# Editing a nanobody against an Acinetobacter DUF4844 protein

The surface this nanobody covers is mostly helical, with one stretch of loop, and mixes hydrophobic side chains with acidic ones. It belongs to a DUF4844 domain-containing protein from the Acinetobacter calcoaceticus/baumannii complex. Every structure and binding outcome here comes from computation, not experiment.

Target: MCIRDRLYTGVQNSALRMSLNQKVADAAQAFIALYQQKNEPTKAELLQVLAHGIGQIDPDTLDTEDREQVATTFESFLDIVGLESSEGILNKWVYGEEIGKLLEQDKH

Starting nanobody: EVQLVESGGGLVQAGGSLGLSCSASGLTSPPVIMGWYRQAPGKQREFVARILKFGDKDYADTVKGRFTISRDNAKNTVYLQMNSLKPEDTAVYYCSSILRSGNQYWGQGTLVTVSS

Backbone model:
Amino acid sequence: MCIRDRLYTGVQNSALRMSLNQKVADAAQAFIALYQQKNEPTKAELLQVLAHGIGQIDPDTLDTEDREQVATTFESFLDIVGLESSEGILNKWVYGEEIGKLLEQDKH
Amino acid sequence: EVQLVESGGGLVQAGGSLGLSCSASGLTSPPVIMGWYRQAPGKQREFVARILKFGDKDYADTVKGRFTISRDNAKNTVYLQMNSLKPEDTAVYYCSSILRSGNQYWGQGTLVTVSS
Repeated sequence: MCIRDRLYTGVQNSALRMSLNQKVADAAQAFIALYQQKNEPTKAELLQVLAHGIGQIDPDTLDTEDREQVATTFESFLDIVGLESSEGILNKWVYGEEIGKLLEQDKH
Repeated sequence: EVQLVESGGGLVQAGGSLGLSCSASGLTSPPVIMGWYRQAPGKQREFVARILKFGDKDYADTVKGRFTISRDNAKNTVYLQMNSLKPEDTAVYYCSSILRSGNQYWGQGTLVTVSS
């Protein structure tokens, strides 16, 4: 299955959706390029590609529902490359510092 | 109104396996955190596992390696697969959800009994 087939479809604004789909495609290409260089990229290398790719999207240009949809699209890359977790990258990008407050609440 | 409903509890022999599920209804979007807690008779409720919307998981040390949490965000459902069960896992298991607002909701619990 090709990583490029994971296009983002969530945002209703046509121009914004096209810009986001290009950035998703760029991230997919970055994963492809890594595998062309190495047969077995490390977890750290894969997470660095993920972090760089989603980091090209300014979360402040999106409302929370749109950020969640972007993150869902990027989460599919984890499944493709065989990672169980983004180790906080996606949750922090979507929710920012609020994720830490929610986690402290859940320490009971 | 937000409601959490657990299912899957029951009686199982030590060494066995049991899967729990919890469906959340009344939500406009999936919770940021879903999790499982348990309470044995005469003891305080304790954390078992949690999973964030985008896949990050935490487990209590006492269940790590034996229990697996997962979630289906489209169904607002969280699962707990419990393997290699021990009598000390006997408890009422509670589902929990924390929304982005910080509001937290609990289910009524499902009883898991592990016999020796």

Numbering runs sequentially along each chain rather than following an antibody scheme. Each variant is made from, and compared with, the best design so far, called the template. Residues belong to the nanobody unless marked as the target's.

## 1. I33T/L52A

What happens when I33 in CDR1 and L52 in CDR2 both shrink?

Prediction: Modelled affinity decreases. I33 rests against target L102, L103 and D106, and L52 against target N91, I99 and L103. Their replacements only graze the surface. Lost hydrophobic packing is the likely cause, though the edits cannot be judged separately.

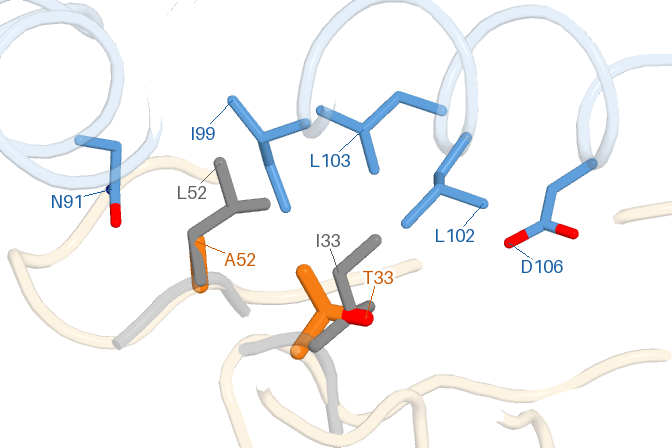
I33T/L52A near target I99, L102 and L103, with old side chains in gray, new ones in orange and target residues in blue. Here and below, any dashes link polar atoms that lie close in one sampled model; only those that persist from model to model count as bonds in the text.

## 2. D56Q/Q104N

How do two polar swaps, in CDR2 and CDR3, fare?

Prediction: They bring a large predicted loss. D56 hydrogen-bonds to target S85 and N91 and to the backbone of target E87 and G88, whereas Q104 hardly reaches the target. The variant cannot be placed reliably. Disrupting the aspartate's network seems the likelier cause, but neither edit is tested alone.

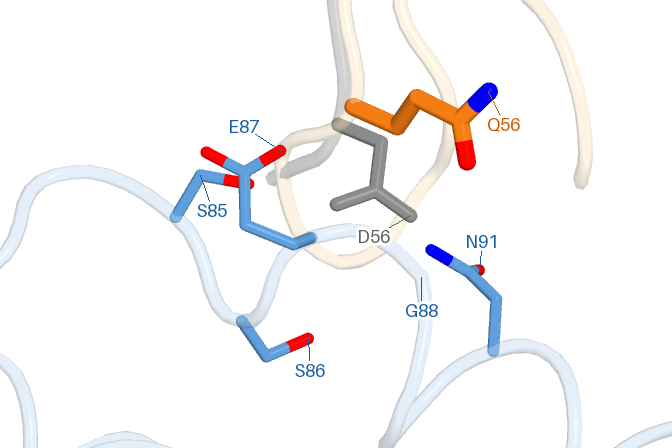
D56Q beside target S85, E87, G88 and N91.

## 3. L99M

What does a more flexible side chain do at this CDR3 position?

Prediction: Computed affinity holds about steady, and the template keeps L99. Leucine and methionine both merely brush target L102, which may explain the indifference, although some packing is lost elsewhere.

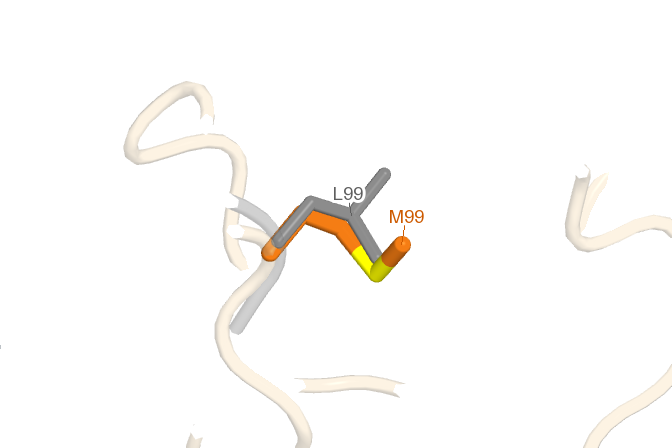
L99M, with no target residue near enough to draw.

## 4. V32W/F54L

What if V32 in CDR1 grows while F54 in CDR2 shrinks?

Prediction: Expected affinity decreases sharply, and no dependable complex emerges. In the template, V32 touches target Y95 and L102, while F54 nestles among target E68, A71, L90, N91, V94 and Y95. Tryptophan may crowd its site, leucine may underfill the pocket, or both.

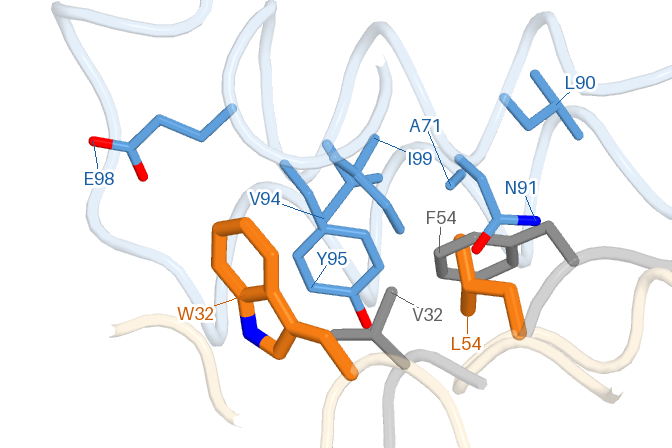
V32W/F54L among target A71, L90, V94 and Y95.

## 5. I33Y

How does an aromatic ring compare with isoleucine here in CDR1?

Prediction: The result is a predicted loss. Tyrosine hydrogen-bonds to target D106 but gives up contact with target L102 and L103. The new polar bond apparently cannot replace a nonpolar fit against two leucines.

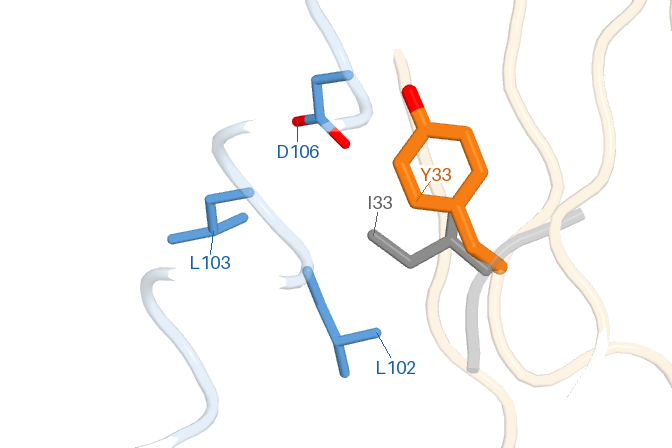
I33Y next to target L102, L103 and D106.

## 6. F54R

What follows from exchanging the CDR2 phenylalanine for a positive charge?

Prediction: A large predicted loss follows, with the binding geometry left uncertain. This single edit implicates F54 directly. Its largely hydrophobic pocket probably suits a ring much better than a charged group that must shed water to enter.

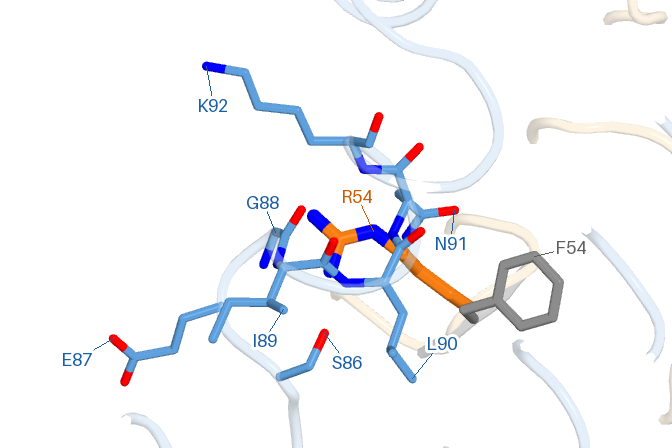
F54R overlaid on the template's pose, near target G88, L90 and N91.

## 7. G102Y

Does it matter if this CDR3 glycine acquires a large side chain?

Prediction: Modelled affinity is essentially unchanged, so G102 stays. Tyrosine preserves the backbone hydrogen bond to target Q105, adds a bond to target E98 and leans on target L102. The contacts do not explain why these additions earn nothing.

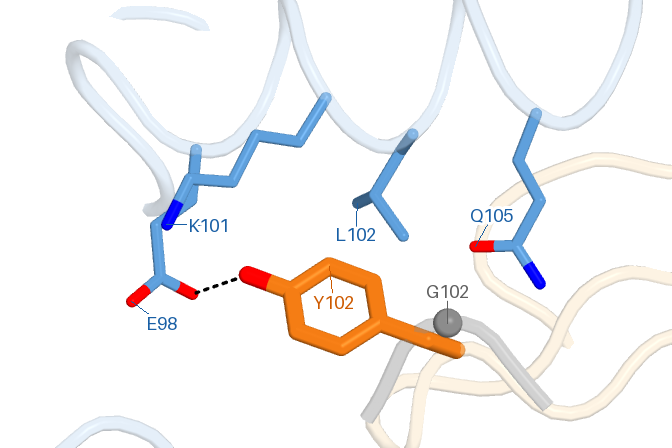
G102Y alongside target E98, L102 and Q105.

## 8. R50K

Are arginine and lysine interchangeable at this CDR2 position?

Prediction: Computed affinity decreases. Lysine retains the salt bridge to target D106 and touches target L103, but loses arginine's hydrogen bond to that leucine's backbone. Arginine's branched tip can engage both partners, so charge alone seems insufficient.

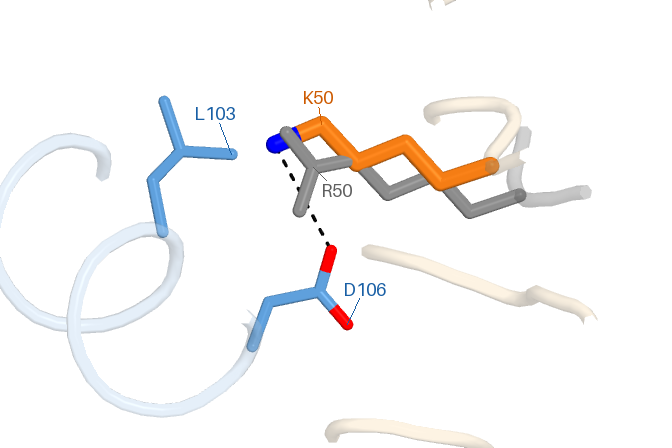
R50K facing target L103 and D106.

## 9. K53Y/I98L

What comes of pairing a CDR2 tyrosine with a CDR3 leucine?

Prediction: The pair gives a predicted gain and enters the template. Position 53 trades a salt bridge with target E68 for packing against target Y95. Position 98 shifts from target Q105 and D106 to target L102 and Q105. Hydrogen bonds also appear from the F54 backbone to target N91 and from Q104 to target D106. Better nonpolar matching may be responsible, but neither edit can claim sole credit.

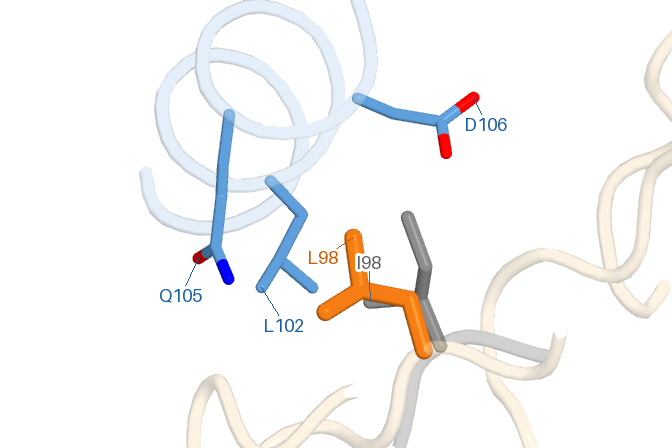
I98L near target L102, Q105 and D106.

## 10. R100L

How does the new template respond when this CDR3 arginine becomes leucine?

Prediction: Expected affinity decreases steeply, and R100 remains. The arginine lies against target T64, close to the like charge of target R67. Removing it might seem helpful, yet the variant has no trustworthy placement, a result these contacts do not explain.

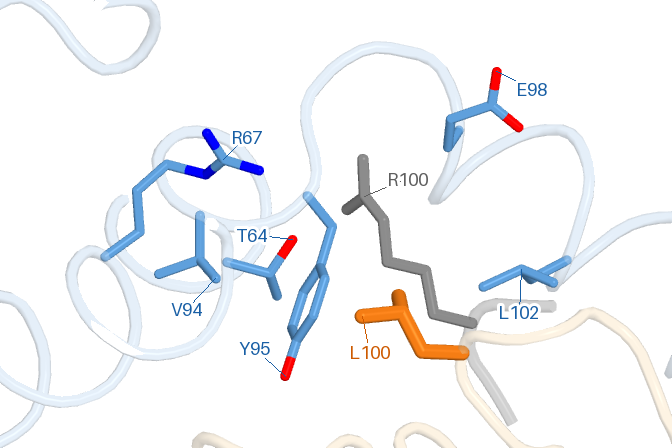
R100L superimposed on the template's pose, near target T64, R67 and Y95.

## 11. I33M/L98Y

What do longer side chains do at these CDR1 and CDR3 positions?

Prediction: Together they produce a predicted loss. Methionine lacks isoleucine's contact with target L103, and tyrosine leaves target Q105 to hydrogen-bond with target D106. The bonds from G102 to target Q105 and from Q104 to target D106 disappear, suggesting a poorer fit along this helix.

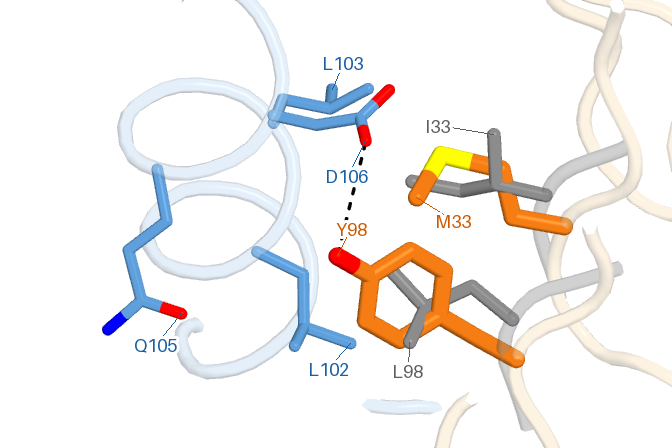
I33M/L98Y beside target L102, L103, Q105 and D106.

## 12. G55R

What happens when a CDR2 glycine becomes arginine?

Prediction: Modelled affinity increases, and R55 is carried forward. Glycine only skims target N91, whereas arginine lies along target E75, L78 and S85 and forms salt bridges with target E75 and D79. Its length and charge appear to complement this acidic patch.

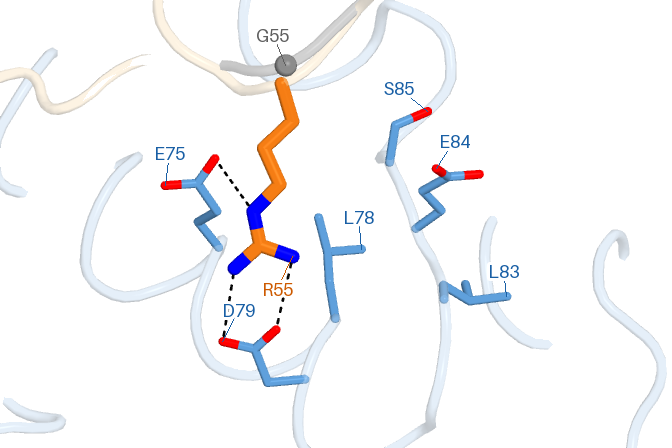
G55R with target E75, L78, D79 and S85.

## 13. Y53T

How does a smaller hydroxyl-bearing residue compare at this CDR2 site?

Prediction: It registers a predicted loss. Threonine still touches target Y95 and even hydrogen-bonds to it. The broader surface of an aromatic ring is plausibly worth more than that bond.

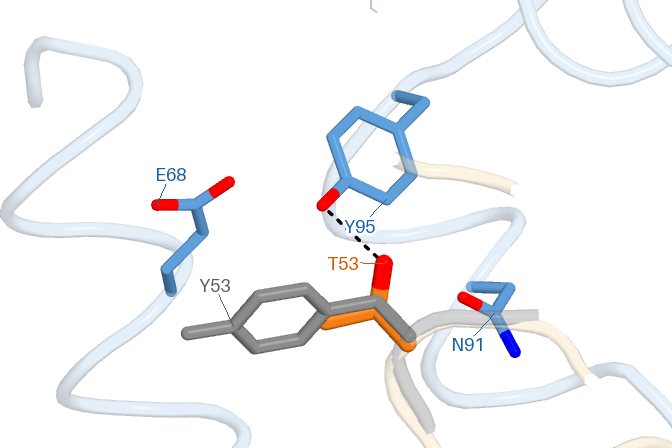
Y53T near target E68, N91 and Y95.

## 14. I33A/R50W

What if CDR1 loses bulk while CDR2 adds it?

Prediction: Computed affinity decreases. Both new residues contact only target L103. Position 33 gives up target L102 and D106, and position 50 loses its salt bridge and hydrogen bond. Either edit could account for the decline.

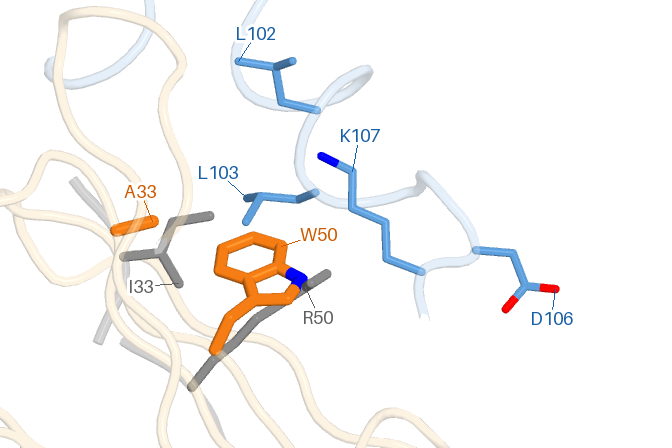
I33A/R50W by target L102, L103 and D106.

## 15. R100L

What does this CDR3 edit do now that the template carries R55?

Prediction: This time it yields a predicted gain and is kept. Here R100 contacts target T64 and Y95 and forms a salt bridge with target E68, while leucine settles against target Y95 and E98. Only G55R separates this design from variant 10, so R55 may anchor the complex enough for leucine's packing to pay off.

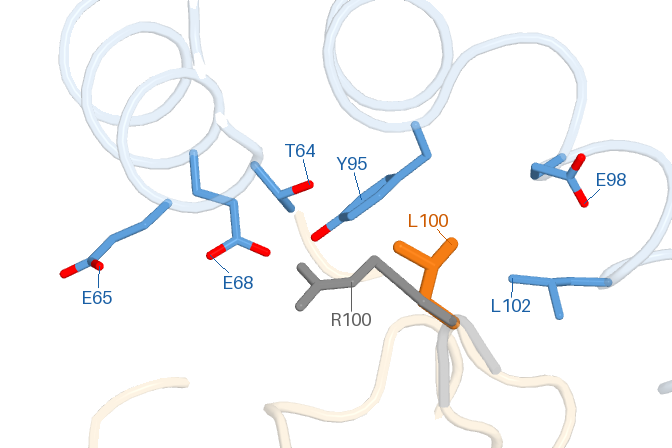
R100L among target T64, E68, Y95 and E98.

## 16. R55H

How does histidine compare with the CDR2 arginine?

Prediction: Expected affinity stays about level, and the template retains R55. Histidine replaces the salt bridges with a hydrogen bond to target E75. Polar contact with this patch may therefore suffice without a full positive charge.

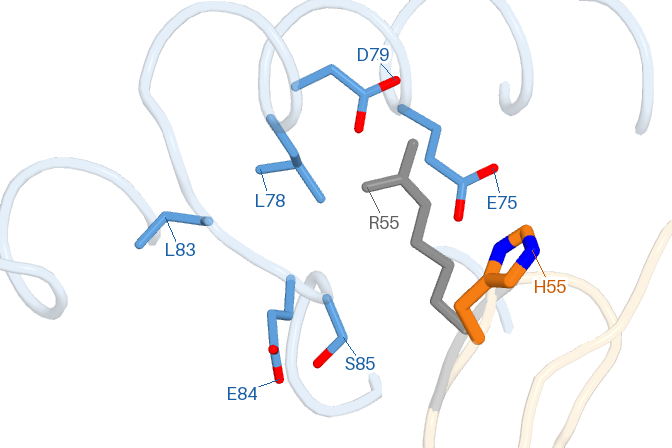
R55H opposite target E75, D79 and S85.

## 17. F54T/R55Y

What results from moving the aromatic ring one position along CDR2?

Prediction: The predicted loss is large, and the complex cannot be modelled with confidence. The edits remove both the pocket-filling ring and the charge facing target E75 and D79. Variants 6 and 16 point toward F54T as the main cause, without isolating it.

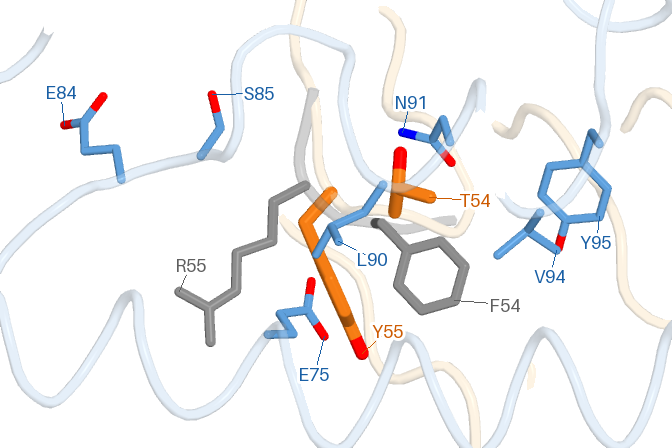
F54T/R55Y placed on the template's pose, near target E75, L90, V94 and Y95.

## What this target wants from a binder

The best design is variant 15, which carries K53Y/G55R/I98L/R100L. It shows a large predicted gain over the start and a confidently modelled interface.

Final nanobody: EVQLVESGGGLVQAGGSLGLSCSASGLTSPPVIMGWYRQAPGKQREFVARILYFRDKDYADTVKGRFTISRDNAKNTVYLQMNSLKPEDTAVYYCSSLLLSGNQYWGQGTLVTVSS

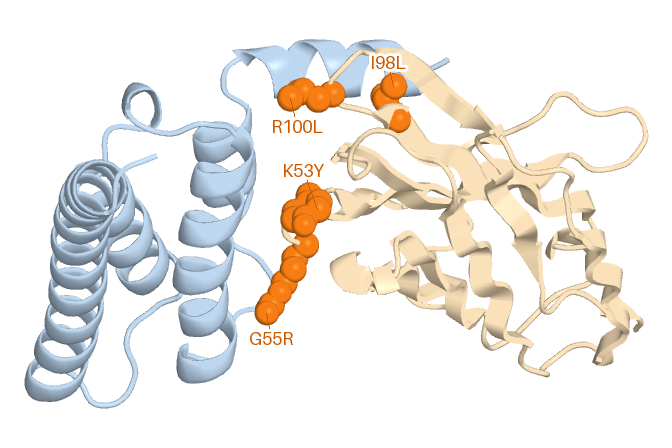
The final complex, with the target pale blue, the nanobody pale orange and the side chains of K53Y/G55R/I98L/R100L as orange spheres.

In CDR2, the predictions favor phenylalanine at 54 in the pocket around target L90 and V94, tyrosine at 53 against target Y95, and arginine or histidine at 55 facing target E75. They probably also favor keeping D56 bonded to the target loop.

Along the helix bearing target I99, L102 and L103, they favor medium aliphatic side chains at 33, 52 and 98, although the last two are only edited alongside other positions. Arginine is preferred over lysine at 50, opposite target D106. Leucine at 100 brings a predicted gain with R55 present, but a large predicted loss with G55.

The predictions argue against replacing F54, shrinking the aliphatic contacts, or trading close packing for an extra hydrogen bond.